Side-chain replacements in a nanobody designed against a bacterial acetyltransferase

Target, a bacterial acetyltransferase: MKREPNEIEPHEIAEAVRQACIAAALAAYEDAGMNGLCHEGRWECSVDAMRALNVGAIVEQIENKRTSN

Starting nanobody (VHH), numbered sequentially along the chain: QVQLQESGGGLVQAGGSLRLSCAASGNVLFIISAGWYRQAPGKERELVASIISPRFINYADSVKGRFTISRDNAKNTVYLQMNSLKPEDTAVYYCAALVVTLVDTDGFEYKASTYWGQGTQVTVSS

Folding the sequences together gives this model.
Amino acid sequence: MKREPNEIEPHEIAEAVRQACIAAALAAYEDAGMNGLCHEGRWECSVDAMRALNVGAIVEQIENKRTSN
Amino acid sequence: QVQLQESGGGLVQAGGSLRLSCAASGNVLFIISAGWYRQAPGKERELVASIISPRFINYADSVKGRFTISRDNAKNTVYLQMNSLKPEDTAVYYCAALVVTLVDTDGFEYKASTYWGQGTQVTVSS
Repeated sequence: MKREPNEIEPHEIAEAVRQACIAAALAAYEDAGMNGLCHEGRWECSVDAMRALNVGAIVEQIENKRTSN
Repeated sequence: QVQLQESGGGLVQAGGSLRLSCAASGNVLFIISAGWYRQAPGKERELVASIISPRFINYADSVKGRFTISRDNAKNTVYLQMNSLKPEDTAVYYCAALVVTLVDTDGFEYKASTYWGQGTQVTVSS
């Protein structure tokens, strides 16, 4: 598949998604703990946060950063 | 950067219903968790309802069975359906949310922070 001008490299997208998943999971885990959930419940919240992650928004953020600055 | 805006408040007679909305705008990647709080004149702000995920929802005892919290992740919006309203539900209602945003640094770092709305008045007449 041919890439468009200003197309983002696949590795950039992969790394951004990886970092976003880590941030979401850690934040959800800690938040659930502050709400009194046991370890299993905290894990479930972390996984749910990763499932709910808006990958489209991540791609858009990368595109905007690359084209505006 | 991120703003939470409540809407749907107003004046309603006892026994009535209202639906509050809390829309997150700005550089929002997604909402981790959210809650509704209320503060009546002369009282401390108290938690009304919170949602971490569809399976982990909490309600204050005083509203359990009457209020329902929900969220629409596609719209970055949190809702509070308030049924069977009572005069003691009269308060300013605030939305709070733990939101993931992009930190503008090399390497695309993300951060979670808590944001609050400005509040919406709910008044229940007898």

All structures and binding outcomes here are computational predictions, not experimental measurements.

1. Y110N, in CDR3, reduced predicted binding relative to the starting design. The tyrosine had packed against target Q19 and A20 and hydrogen-bonded to Q61, a span that asparagine is probably too short to cover. The candidate could not be placed reliably on the target, and the starting design remained the current lead.

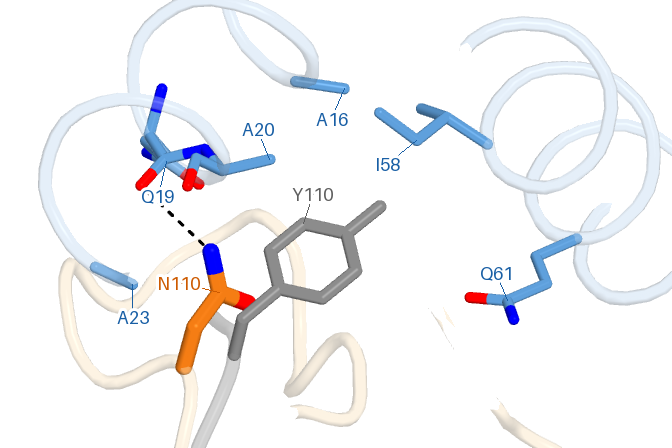
Y110N beside target Q19, A20 and Q61, with the old side chain gray, the new one orange and target residues blue. Dashes in these pictures mark polar contacts in a single prediction; the text goes by what most predictions agree on, which may be fewer bonds.

2. L29V in CDR1 and F108Y in CDR3 together gave a predicted gain. Valine kept leucine's packing on target L53 and I58, gave up A57 and formed a backbone-to-backbone hydrogen bond with N54. Tyrosine kept target I62, exchanged K65 for E12 and A16, and hydrogen-bonded to E12. Either replacement could have been responsible, and both were carried forward.

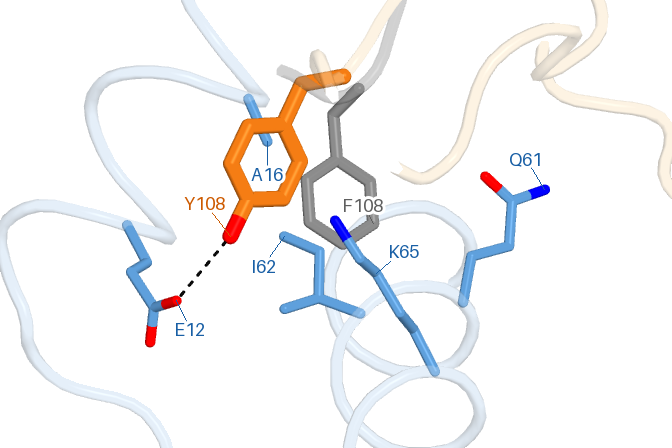
F108Y with target E12, A16, I62 and K65.

3. V29F caused a large predicted loss and was discarded. Phenylalanine lay against target A57, I58 and Q61, without valine's L53 contact or backbone bond to N54. The ring was probably too bulky to let CDR1 settle against that target loop.

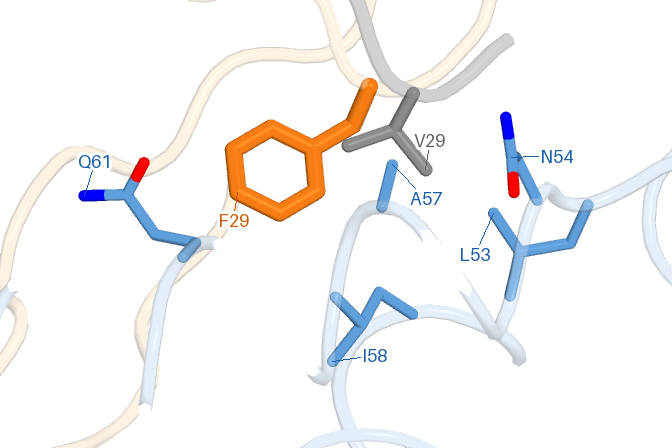
V29F with target L53, N54, A57, I58 and Q61.

4. With S50V, in CDR2, predicted affinity fell. Serine and valine both only grazed target N35, but binder V29 lost its contacts with target L53 and N54. The branched side chain may have shifted the loops indirectly. Serine was retained.

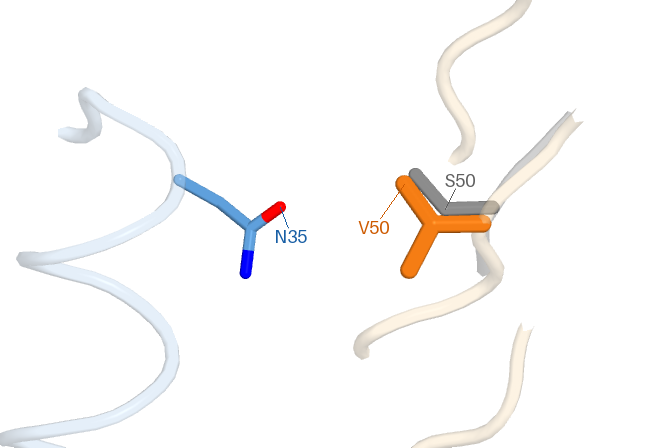
S50V near target N35.

5. The candidate carrying I52L, in CDR2, was predicted to bind more tightly and became the current lead. Isoleucine had packed on target A32, N35 and C45, whereas leucine touched N35 and L37. Branching farther from the backbone may have helped it meet the hydrophobic L37, although CDR1 contacts also shifted.

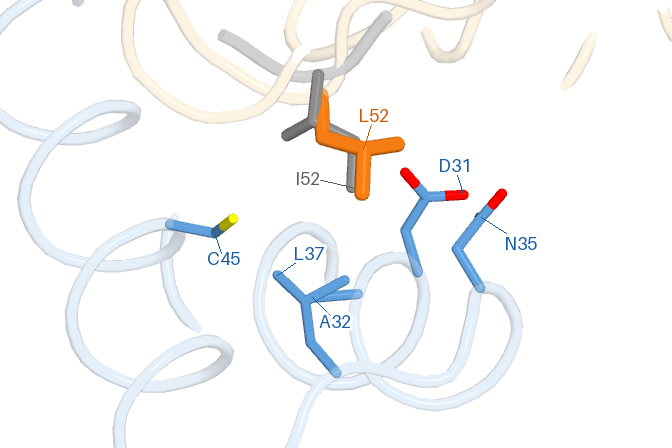
I52L with target A32, N35, L37 and C45.

6. R55K, in CDR2, left predicted binding unchanged and was not adopted. Arginine had formed salt bridges with target E44 and D48 while lying near the like-charged R51. Lysine kept only the E44 bridge, so weaker attraction may have been offset by less repulsion.

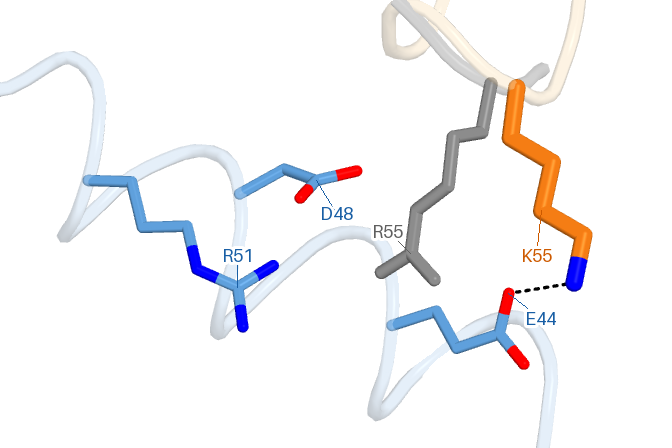
R55K with target E44, D48 and R51.

7. Predicted affinity rose with F30L, in CDR1, which was carried forward. Leucine preserved phenylalanine's packing on target A24, A52 and L53 and added A49. Next to it, binder V29 recovered target L53 and the backbone-to-backbone bond with N54. A smaller side chain may have let the loop sit closer to this alanine-rich surface.

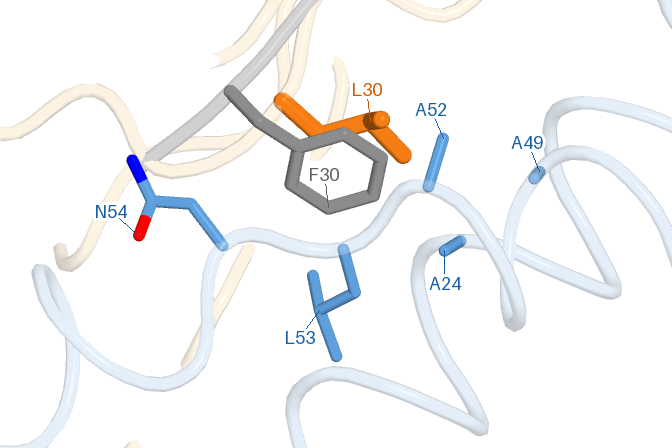
F30L with target A24, A49, A52 and L53.

8. T105A, in CDR3, made no predicted difference, and threonine stayed. Alanine still packed on target K65 but lacked the backbone hydrogen bond to it. Binder D106 gained a salt bridge with the same lysine, which may have compensated.

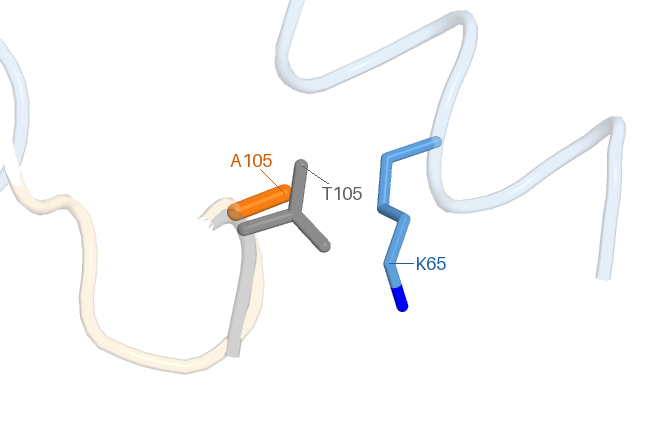
T105A beside target K65.

9. L98W, in CDR3, resulted in a predicted loss and was set aside. Leucine had packed on target A27 and D31, while tryptophan touched only D31. Binder V100 also lost target A24, suggesting that the large indole held this part of the loop off the helix.

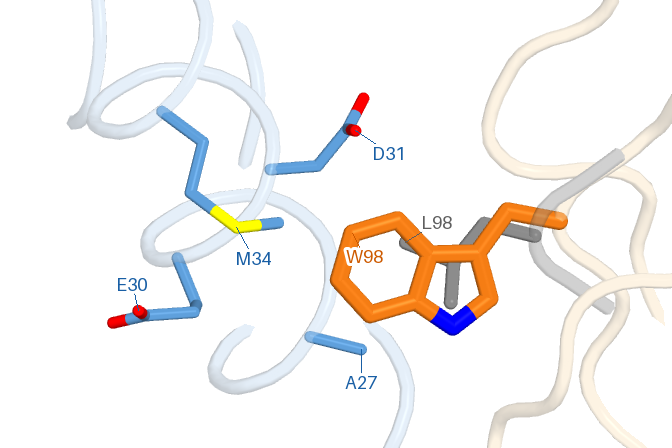
L98W with target A27, E30, D31 and M34.

10. S33Y in CDR1 and S53N in CDR2 sharply reduced predicted binding, and neither was kept. S33 had hydrogen-bonded to target D31, and S53 had packed on target D48. The candidate had no dependable bound structure. Larger side chains may have crowded these close approaches, but the effects of the two could not be separated.

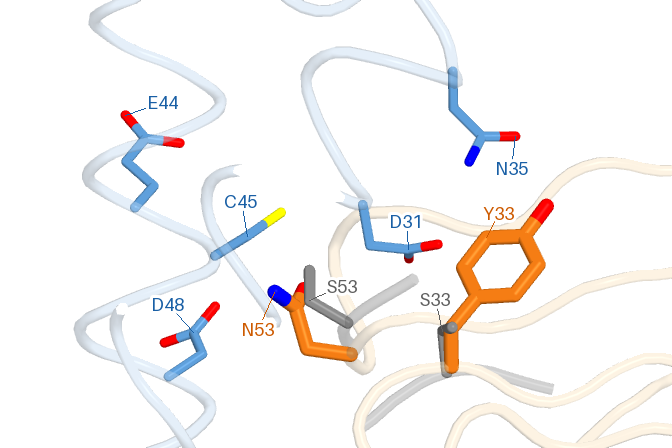
S33Y and S53N, laid onto the current lead's pose, with target D31, N35 and D48.

11. The candidate combining V28G in CDR1 with Y110R in CDR3 was predicted to bind far more weakly and was dropped. Position 28 made only marginal contact with target A57 and Q61 in either form. Arginine packed on target Q19 and A23, losing tyrosine's contacts with A16, A20 and I58 and its hydrogen bond to Q61. Together with Y110N, this suggested a need for the tyrosine. Glycine may also have loosened CDR1, since binder V29 lost target L53, N54 and A57.

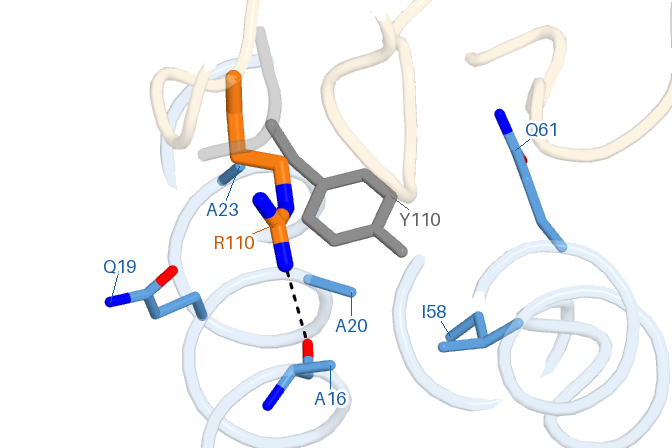
Y110R with target A16, Q19, A20, A23, I58 and Q61.

12. Predicted binding was unchanged by L30E in CDR1 together with D106E in CDR3, so the current lead stood. E30 lost target A24 but still packed on A49, A52 and L53, presumably through its methylene groups. Either acid at position 106 scarcely reached target K65.

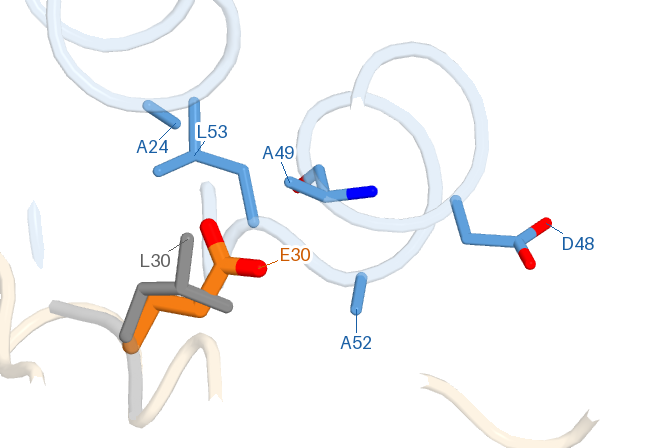
L30E with target A24, A49, A52 and L53.

13. Predicted affinity fell with S33G in CDR1 and A112M in CDR3, and both were discarded. Glycine lost serine's hydrogen bond to target D31, while methionine packed on target A27, which alanine had only brushed. The missing bond was a plausible cause, though strain from the longer methionine could not be excluded.

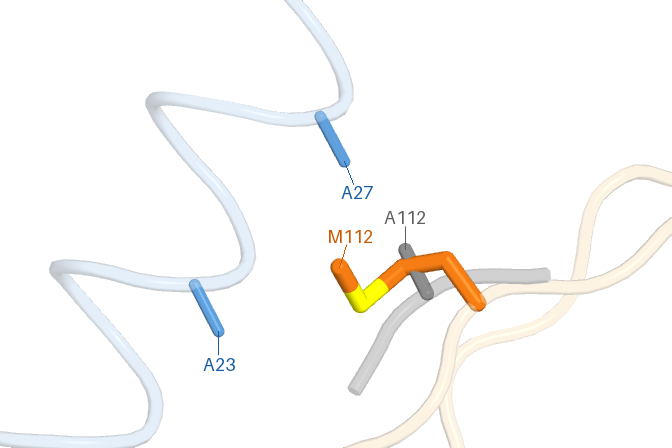
A112M with target A23 and A27.

14. T101S and T114Y, both in CDR3, improved predicted binding and entered the current lead. Neither threonine had made lasting contact with the target, nor did S101. Y114 packed on target D31 and M34 and hydrogen-bonded to D31. This extension of the interface was the likelier source of the predicted gain, although it was not tested alone.

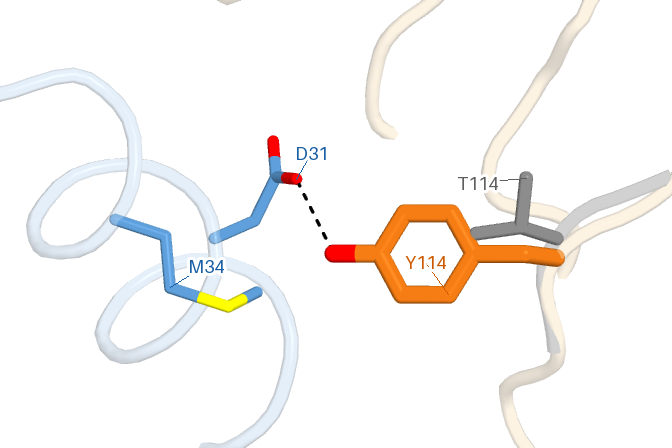
T114Y with target D31 and M34.

15. F56Y in CDR2 with G107N in CDR3 left predicted affinity level, and neither was adopted. Tyrosine kept phenylalanine's packing on target L37, G41, E44 and C45 and added a hydrogen bond to E44. Backbone bonds from binder positions 105 and 107 to target K65 disappeared, so opposing effects may have cancelled.

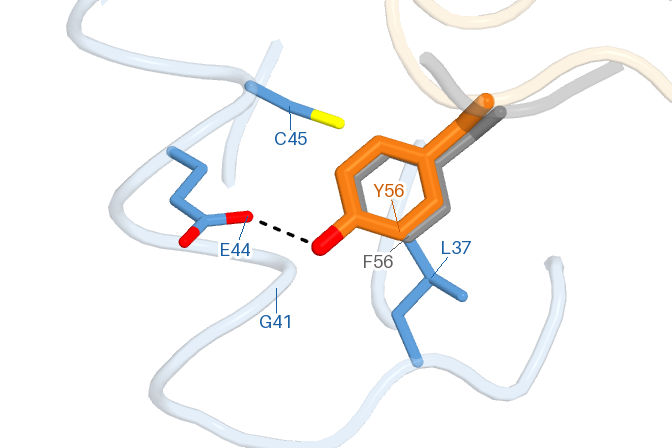
F56Y with target L37, G41, E44 and C45.

16. The reversions L52I in CDR2 and Y108F in CDR3 produced no predicted change, and the current lead was retained. Isoleucine kept target N35 and traded L37 for A32. Phenylalanine packed on target I62 and K65, as tyrosine had, and added E12. The tyrosine hydroxyl thus seemed dispensable, and leucine's earlier advantage may have depended on the surrounding sequence.

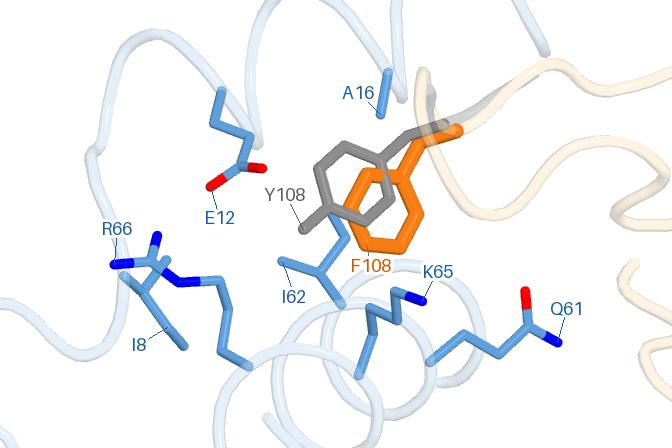
Y108F with target E12, I62 and K65.

The best design was candidate 14, which carried L29V, F30L, I52L, T101S, F108Y and T114Y. It was predicted to bind far more tightly than the starting nanobody, with a confidently modelled interface.

Final sequence: QVQLQESGGGLVQAGGSLRLSCAASGNVVLIISAGWYRQAPGKERELVASILSPRFINYADSVKGRFTISRDNAKNTVYLQMNSLKPEDTAVYYCAALVVSLVDTDGYEYKASYYWGQGTQVTVSS

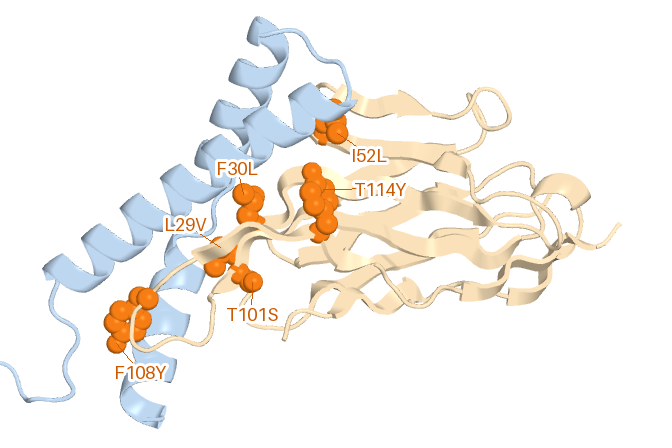
The final complex, with the target pale blue, the binder pale orange and side chains that differ from the start as orange spheres.

On this largely helical, alanine-rich target, the predictions favored modestly sized side chains where the binder lay close. These included valine at binder position 29, against target L53 and I58 with its backbone paired to N54, and leucine at 98, against target A27 and D31. At binder position 30, facing target A49, A52 and L53, leucine was preferred to phenylalanine, and glutamate was tolerated in a paired replacement.

Aromatic residues were favored where they could span more surface. Binder Y110 packed on target A20 and I58 and hydrogen-bonded to Q61, while Y114 probably helped by covering target D31 and M34. Either phenylalanine or tyrosine served at binder position 56, near target L37 and C45, and at 108, near target I62. Leucine or isoleucine suited binder position 52, beside target N35. The target's acidic residues were met by binder serines, S33 at D31 and S53 at D48, and by arginine or lysine at binder position 55, opposite E44.

The predictions disfavored large rings at binder positions 29 and 98, valine at 50 and loss of Y110. With less certainty, because the replacements were paired, they also argued against changing S33 or S53.